The target was a bacterial protein of the 4'-phosphopantetheinyl transferase superfamily.

Target sequence: MTLLSLPSNVAHLWYVDPDAIEDWYLLAAYHSVMSPDEAQQQARYRFPAGRKEYLVTRALVRSVLSAYAPVLPRDWVFVRNQHGRPEIAGPSGAPRLRFNLSNTRGMIVCLVARDREVGVDVEDIHRRGETVAVADRFFSPFEAAALNRQPPSRQRDRFFDYWTLKEAYIKARGMGLAIPLDHFSYHLENPEAIRISFAPELPDNPDRWQFSLTTLGGRHRIATAIERRSGEAPICIEMLRTVPFER

Starting nanobody, numbered sequentially along the chain: QWQLVESGGGLVQAGGSLRLSCTASGFDFRGHAMGWYRQTAGNEREWVAFINVYRFPDYADSVKGRFTISRDNAKNTVYLQMNSLKPEDTAVYYCAASDPRGKPDDDGFPYWGQGTPVTVSS

Modelled complex:
């Protein structure tokens, strides 16, 4: 099988709807590529939908990484960094791929790039629950004010823009809760140019990050955060719909 | 190695209040979203409340305005304050923890407690 190209100026955003996968033989193949620890973790999920979502997520990441390296899906080894982000730990000599995963009802995404930090978040914008009402408490004052200036009918939608982007950034940094949500602000006035700014307590360089925001199927908001080197041209993001192991 | 232990259940009259507690050990409590589910005989477990790692709460419509979820990360404990209880709230209440970025609409809770029964009499 020929390996996929992943140039240094390209990132691949793979996505799958786990609910669309019903073939029992395909799901059995997914079970066969999980590690013993992953199989044990899957068995902890009480609901069938949760077990399937976990299974497809593991098959997705293992098959995606194998598209770029001559490594069998079952042979990938993962570790969590000191803040809980999953990272490739093996096999020895594997390429310097960076990846990030996110899942919500009806969608699993995996963002992959060579030798740069990446973060991805997916949200079901039709989910129930409080969104706008808690923004004043947890977003930066700038973002909360900007959200509240939106027409009421658009505030929930803008909340998901902020929330999804903020999660993508935190994941790209790989530092988890060490990054307070109110210490950075997205500037969304120009939809063609997502900008970020930082409080003095969170020193980072806005120019080292590229962001994207999109909606699939009118339902799934996806945000990416991708590290850029000084003077580098924008990274090309290719979206790839998949069903793991299906040709 | 990990554990979730619920307490605070019991018998209460309609209109009354109960406070459920769930104490976690054996995993990084601060890094996990927490939820409460309930189950009546012959039915599937249903979601009741959720609180993420940033303390954003969320509630099922049937309990919104009556129930409050909170977390104390110093004590590794999540709470469910249940006010204005109705006979329909009678169930076994389960504490659950999800992956660090878990969401309320997902069935992605791998960690579960044994449950604490709540009975609301008229």
């Amino acid at each position: 099988m020929t390996l996929l190209s992943l140039p240094s100026n390209v990132a691949h955003l793979w996505y799958v709807d786990p609910d669309a996968i019903e073939d029992w033989y395909l799901l059995a193949a997914y079970h066969s590529v999980m590690s013993p620890d992953e199989a044990q973790q899957q068995a902890r999920y009480r609901f069938p939908a949760g077990r399937k979502e976990y299974l497809v997520t593991r098959a997705l990441v293992r098959s995606v990484l194998s598209a770029y390296a001559p490594v069998l899906p079952r042979d990938w080894v993962f570790v969590r960094n000191q803040h809980g982000r999953p990272e490739i730990a093996g096999p020895s000599g594997a390429p310097r791929l960076r990846f990030n995963l996110s899942n919500t009802r009806g969608m699993i995404v995996c963002l992959v790039a060579r030798d740069r930090e990446v973060g991805v978040d997916v949200e079901d914008i039709h989910r129930r629950g409080e969104t706008v009402a808690v923004a004043d408490r947890f977003f930066s004052p700038f973002e909360a004010a900007a959200l509240n200036r939106q027409p009421p009918s658009r505030q929930r939608d803008r909340f998901f823009d902020y929330w999804t982007l903020k999660e993508a950034y935190i994941k790209a940094r790989g530092m988890g809760l060490a990054i307070p949500l109110d210490h950075f602000s997205y500037h969304l006035e120009n939809p063609e140019a997502i900008r970020i700014s930082f409080a003095p307590e969170l020193p980072d360089n806005p120019d080292r990050w590229q962001f994207s925001l999109t909606t699939l199927g009118g339902r799934h908001r996806i945000a990416t955060a991708i590290e850029r080197r000084s003077g580098e041209a924008p990274i090309c993001i290719e979206m790839l719909r998949t069903v793991p192991f299906e040709r | 190695q990990w554990q979730l232990v619920e307490s605070g259940g019991g018998l209460v009259q309609a209109g009354g209040s109960l406070r459920l507690s769930c104490t976690a050990s054996g995993f990084d409590f601060r890094g996990h979203a927490m939820g409460w589910y309930r189950q009546t005989a012959g039915n599937e477990r249903e979601w009741v409340a959720f609180i993420n790692v940033y303390r954003f709460p969320d509630y099922a419509d049937s309990v919104k305005g009556r129930f409050t979820i909170s977390r104390d990360n110093a004590k590794n404990t999540v709470y469910l304050q249940m006010n204005s209880l109705k006979p329909e709230d009678t169930a076994v209440y389960y504490c659950a923890a999800s992956d660090p970025r878990g969401k309320p609409d997902d069935d992605g809770f791998p960690y579960w407690g044994q449950g604490t029964p709540v009975t609301v009499s008229s």

All structures and binding outcomes described here were computed predictions, and none was checked by experiment.

## Mutant 1: D105Y

Incorporating D105Y into CDR3 was predicted to reduce affinity. The binder's aspartate had only grazed target R105 and R128, whereas the tyrosine lay against target R105 and R127. Elsewhere, however, framework residues W2, Y37 and R45 lost their respective contacts with target R44, F47 and R46, which may have outweighed the local gain. The starting design remained the template for the next swap.

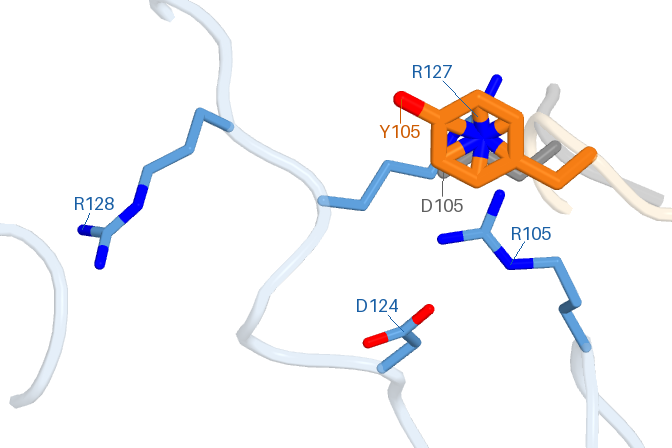
The D105Y swap, with the old side chain in gray, the new one in orange and target R105, D124, R127 and R128 in blue. Here and below, any dashes link polar atoms that lie close in one sampled model; the text goes by what most predictions agree on, which may be fewer bonds.

## Mutant 2: Y111Q

The modelled outcome of Y111Q for engagement of the target was a large loss. At the end of CDR3, the tyrosine had rested against target R44. Glutamine hydrogen-bonded to that arginine instead, while binder D99 lost its bond to target Y45 and the framework lost some packing on target R46 and F47. A broad aromatic surface apparently suited R44 better than a flexible amide.

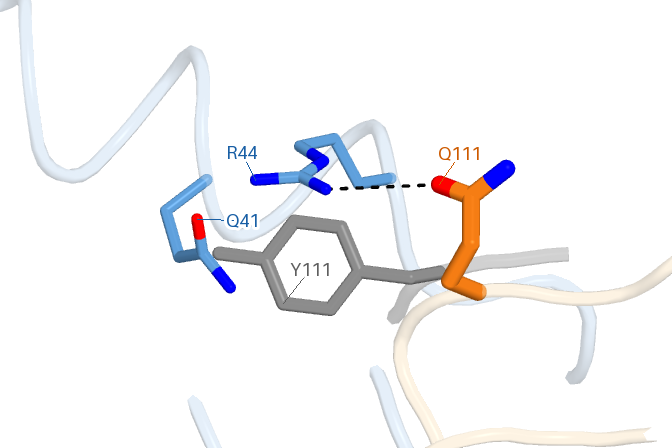
Y111Q beside target Q41 and R44.

## Mutant 3: P110Q

When P110Q was tried in CDR3, binding to the target dropped, according to the model. Glutamine kept the proline's contacts with target R44 and Y45 and added a hydrogen bond to target Q41, so the contacts did not explain the decline. Proline restricts the backbone, and it may have helped hold the loop in shape.

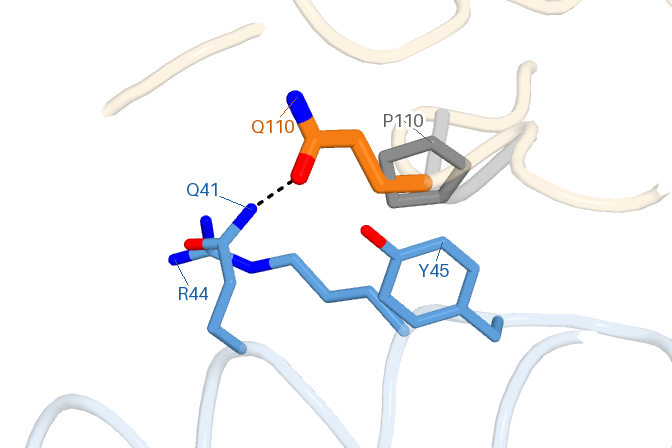
P110Q with target Q41, R44 and Y45.

## Mutant 4: G31L and V53E

Incorporating G31L in CDR1 and V53E in CDR2 was predicted to boost affinity. The glycine had made no steady contact, but leucine supplied a side chain that reached target H83. Glutamate lay against target L177, as valine had. In CDR3, D99, P100 and R101 gained packing against target Q41, R80 and G84, although contacts from binder Y37 to target F47 and from binder K103 to target T104 lapsed.

The added coverage around target H83 was a plausible benefit, but neither swap was tested alone. Both were carried into the template.

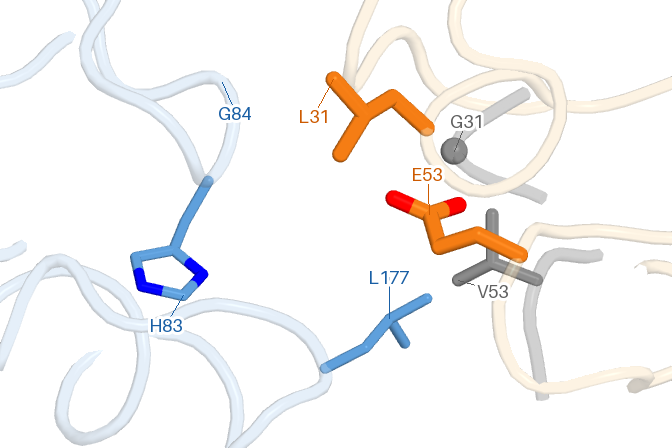
G31L and V53E with target H83, G84 and L177.

## Mutant 5: P110E

For engagement of the target, the computed outcome of P110E was a large loss. Like glutamine before it, glutamate stayed against target R44 and Y45 and hydrogen-bonded to target Q41. This time binder D99 lost its hold on Q41, and binder P100 left target R80. Even a charge complementary to R44 did not compensate, again suggesting a structural role for the proline.

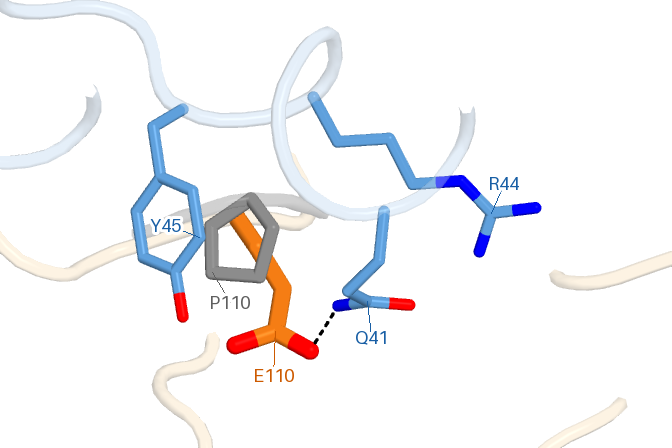
P110E near target Q41, R44 and Y45.

## Mutant 6: D28F and F109H

D28F in CDR1 was tried with F109H in CDR3, and predicted binding fell sharply. Both original residues had been peripheral, with D28 brushing target Q82 and F109 skirting target R44, Y45 and R46. The mutant could not be placed reliably on the target, leaving no new contacts to interpret. Either residue might have supported the binder's own loop structure.

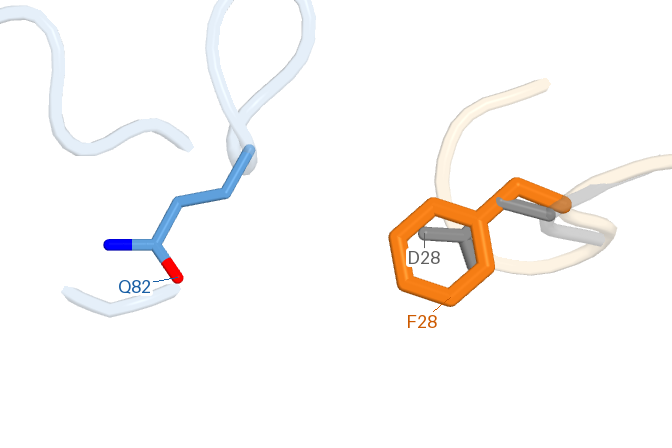
D28F near target Q82, with the mutant superimposed on the template's pose.

## Mutant 7: E53T and D99H

Incorporating E53T in CDR2 and D99H in CDR3 was expected to reduce affinity greatly. Threonine preserved the contact with target L177. Histidine, however, gave up the aspartate's hydrogen bonds to target Q41 and Y45 and made only glancing contact with target Y45 and N103. The salt bridge from binder D107 to target R105 also disappeared. Losing a compact hydrogen-bond acceptor at position 99 seemed the likelier cause, though the swaps were not separated.

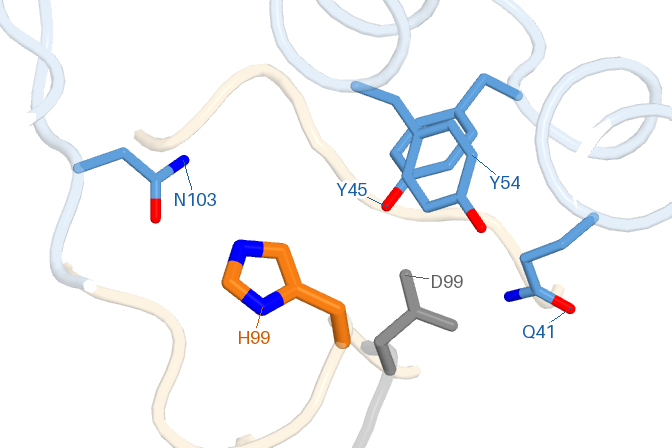
D99H among target Q41, Y45, Y54 and N103.

## Mutant 8: Y54R

The predicted outcome of the CDR2 swap Y54R was a loss of engagement. The binder's tyrosine had nestled among target W163, I170, L177 and L181 while hydrogen-bonding to target E167. Arginine still touched both leucines and bonded to the backbone of target G176 and I179, but it abandoned W163, I170 and E167. This largely hydrophobic site appeared to prefer an aromatic ring with a polar tip.

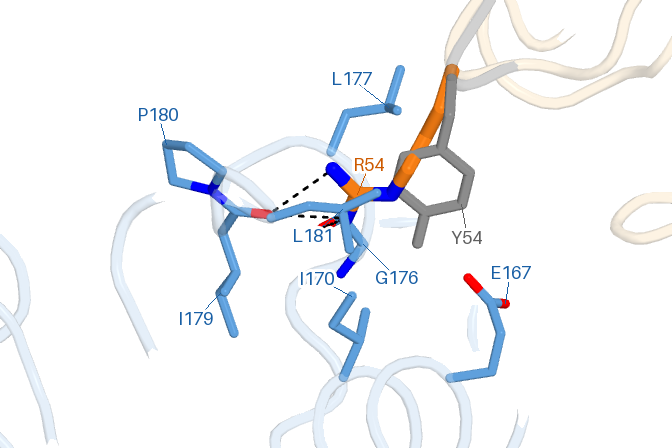
Y54R with target E167, I170, G176, L177, I179 and L181.

## Mutant 9: R55Y and R101K

With R55Y in CDR2 and R101K in CDR3, binding to the target dropped in the model. Position 55 remained at the fringe of target F138. Lysine at 101 kept the salt bridge to target E167 but lacked the arginine's contact with target G84, and binder D99 lost packing against target Q41. Arginine's longer reach may have mattered beyond its charge, although R55Y could also have been responsible.

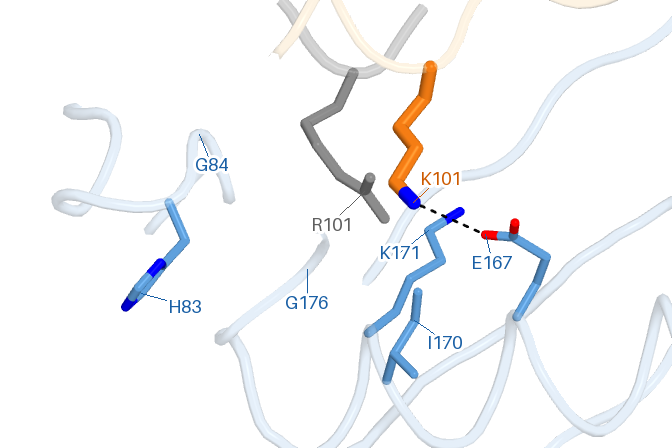
R101K near target H83, G84, E167 and K171.

## Mutant 10: F56L

Incorporating F56L into CDR2 was predicted to raise affinity. Phenylalanine had contacted target V134, F138, W163 and L181, of which leucine kept only V134 and F138. Nearby, binder Y54 gained target F138 while losing I170. Binder Y37 also returned to target F47, and binder K103 formed a hydrogen bond to target S102. The smaller hydrophobic side chain may have let its neighbours settle more comfortably, and F56L joined the template.

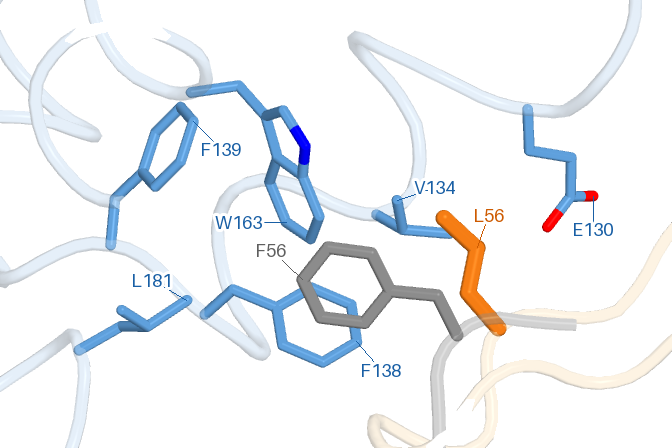
F56L with target V134, F138, F139, W163 and L181.

## Mutant 11: D28P and Y54D

The computed outcome of D28P in CDR1 together with Y54D in CDR2 was a severe loss of engagement, and no dependable binding orientation emerged. In the template, D28 had only skimmed target Q82, but Y54 had fitted against target F138, W163, E167, L177 and L181. An aspartate there would presumably leave hydrophobic surface uncovered and repel E167. The proline could also have distorted CDR1, so the cause remained unresolved.

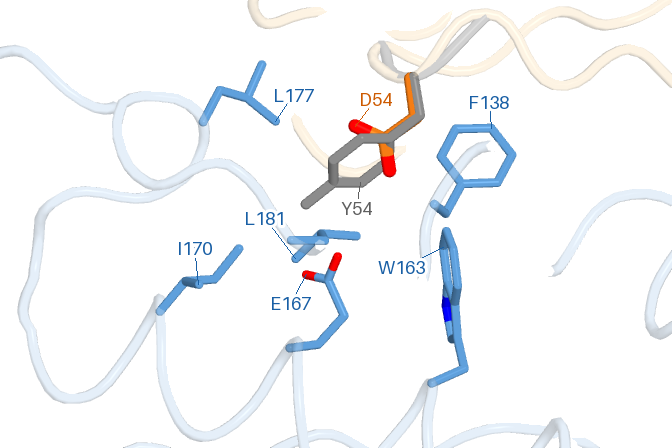
Y54D among target F138, W163, E167, L177 and L181, with the mutant overlaid on the template's pose.

## Mutant 12: D105Y and D106P

When D105Y and D106P were tried together in CDR3, modelled binding rose. Binder D105 had sat near the like charge of target E53. Tyrosine removed that pairing, lay against target T104 and R105, and hydrogen-bonded to T104 and the R105 backbone. Proline surrendered the salt bridge from position 106 to target R105 and scarcely reached target F47. Meanwhile, binder D107 gained contact with F47, and binder Y54 gained a backbone hydrogen bond to target R137.

D105Y alone had been unfavorable in the starting design, so its value probably depended on context, whether the adjacent proline or the swaps retained since. Both swaps entered the template.

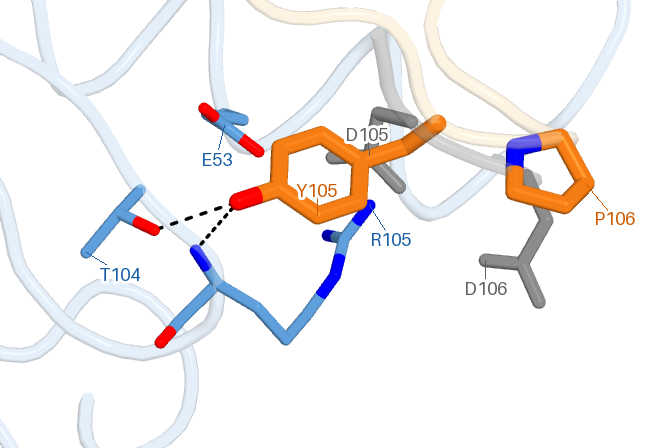
D105Y and D106P beside target E53, T104 and R105.

## Mutant 13: F109I and P110M

Incorporating F109I and P110M into CDR3 was predicted to reduce affinity substantially. Isoleucine engaged more closely than phenylalanine had, meeting target R46 and F47 and forming a main-chain hydrogen bond with R46. Methionine added target Q41 to the proline's contacts with R44 and Y45. Further away, binder L31 lost target H83 and binder Y37 lost target F47. The local gains may have cost the overall fit, in keeping with the other replacements of P110, though F109I could have contributed.

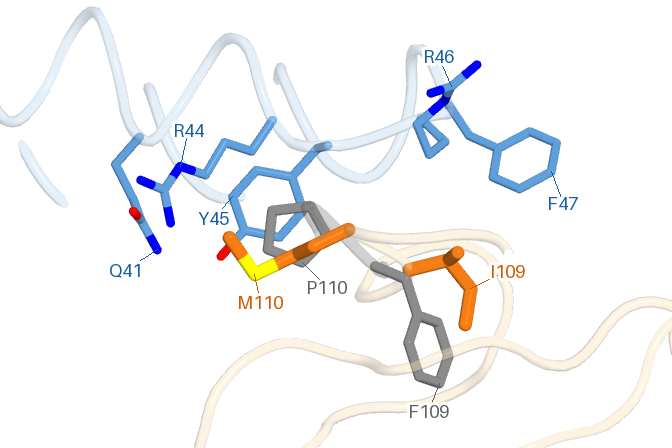
F109I and P110M with target Q41, R44, Y45, R46 and F47.

## Mutant 14: L31R

The modelled outcome of L31R in CDR1 was a loss of engagement. Arginine retained the leucine's contact with target H83 and added a hydrogen bond to the backbone of target Q82. However, binder Y54 lost its bond to target R137, binder D58 its salt bridge to target R128, and binder R101 its contact with target L177. The longer, charged side chain may have shifted how the other loops sat.

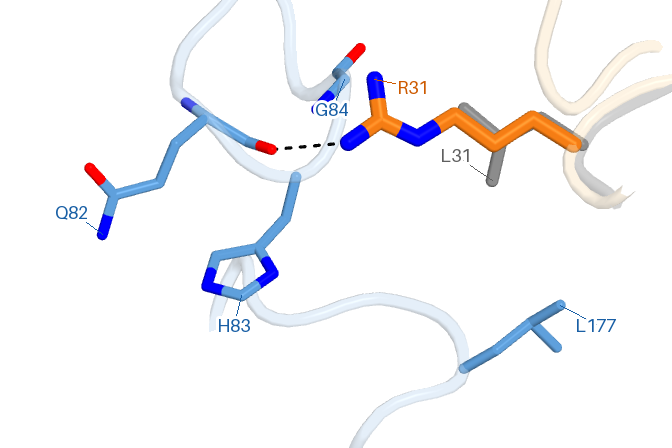
L31R near target Q82, H83, G84 and L177.

## Mutant 15: Y59R and Y111L

Y59R in CDR2 was tried with Y111L in CDR3, and binding dropped steeply in the model. Position 59 kept its hydrogen bond to target R128, which was made through the backbone. Leucine at 111 lacked the tyrosine's hydrogen bond to target Q41 and hardly reached target R44. Although the swaps were not isolated, the resemblance to Y111Q suggested that the tyrosine at 111 was difficult to replace.

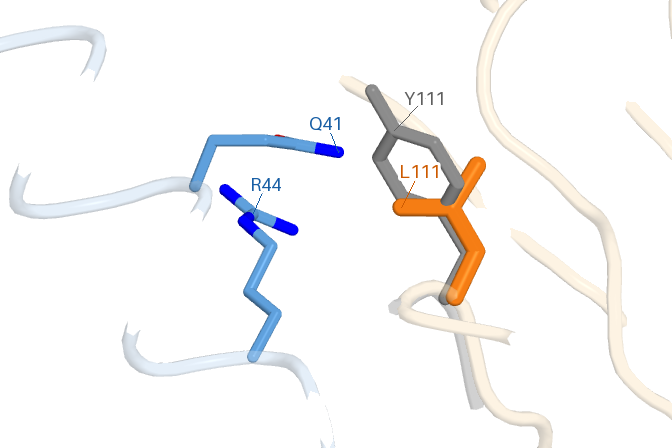
Y111L beside target Q41 and R44.

## Mutant 16: Y54R on the updated template

Incorporating Y54R into the template that now carried F56L, D105Y and D106P was again predicted to reduce affinity. Here arginine kept contact with target F138, W163, L177 and L181, and replaced the hydrogen bond to target E167 with a salt bridge. The backbone bond to target R137 passed to binder R55, while binder D58 lost its salt bridge to target R128. Pairing the charge apparently did not repay the cost of removing the ring from these nonpolar surroundings.

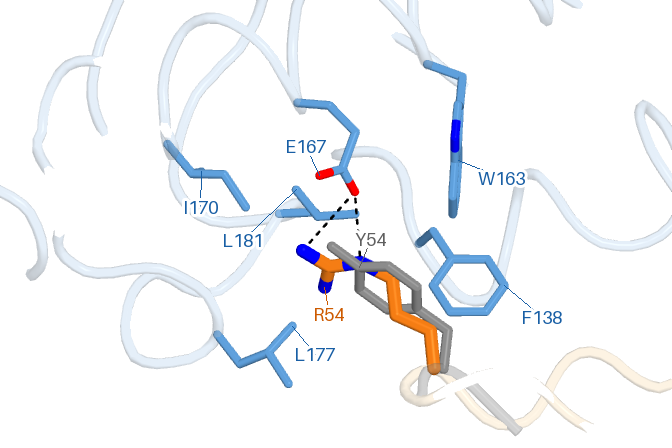
Y54R among target F138, W163, E167, I170, L177 and L181.

## The final design and the target's preferences

The best design carried G31L, V53E, F56L, D105Y and D106P. It was predicted to bind far better than the starting nanobody, and its interface was modelled with confidence.

Final sequence: QWQLVESGGGLVQAGGSLRLSCTASGFDFRLHAMGWYRQTAGNEREWVAFINEYRLPDYADSVKGRFTISRDNAKNTVYLQMNSLKPEDTAVYYCAASDPRGKPYPDGFPYWGQGTPVTVSS

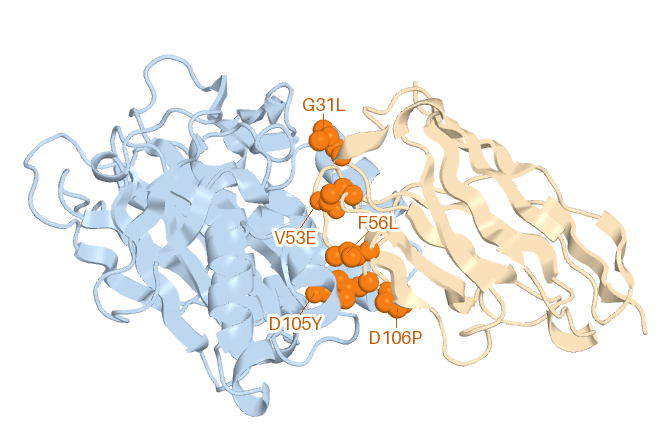
The final complex, with the target in pale blue, the binder in pale orange and the side chains that differ from the start as orange spheres.

In CDR2, the predictions favored tyrosine at position 54, where it covered target F138, W163, L177 and L181 and bonded to E167. Beside it, at 56, leucine was preferred to the bulkier phenylalanine against target V134 and F138. In CDR1, leucine at 31, introduced together with glutamate at 53, suited target H83 better than arginine did.

In CDR3, the favored arrangement placed aspartate at 99, proline at 110 and tyrosine at 111 against target Q41, R44 and Y45. Basic side chains met the target's acids, with binder R101 pairing with E167 and the unvaried K103 with D121 and E123. Tyrosine at 105, accompanied by proline at 106, covered target T104 and R105, while the framework aromatics Y37 and W112 lay against target F47.

The predictions argued against charged residues at binder position 54 and against replacing P110 or Y111. They also discouraged changes at D28, D99, R101 and F109, although that evidence came only from paired swaps. An extra hydrogen bond or salt bridge was often not enough, and the models generally favored side chains that preserved aromatic packing and the fit of the neighbouring loops.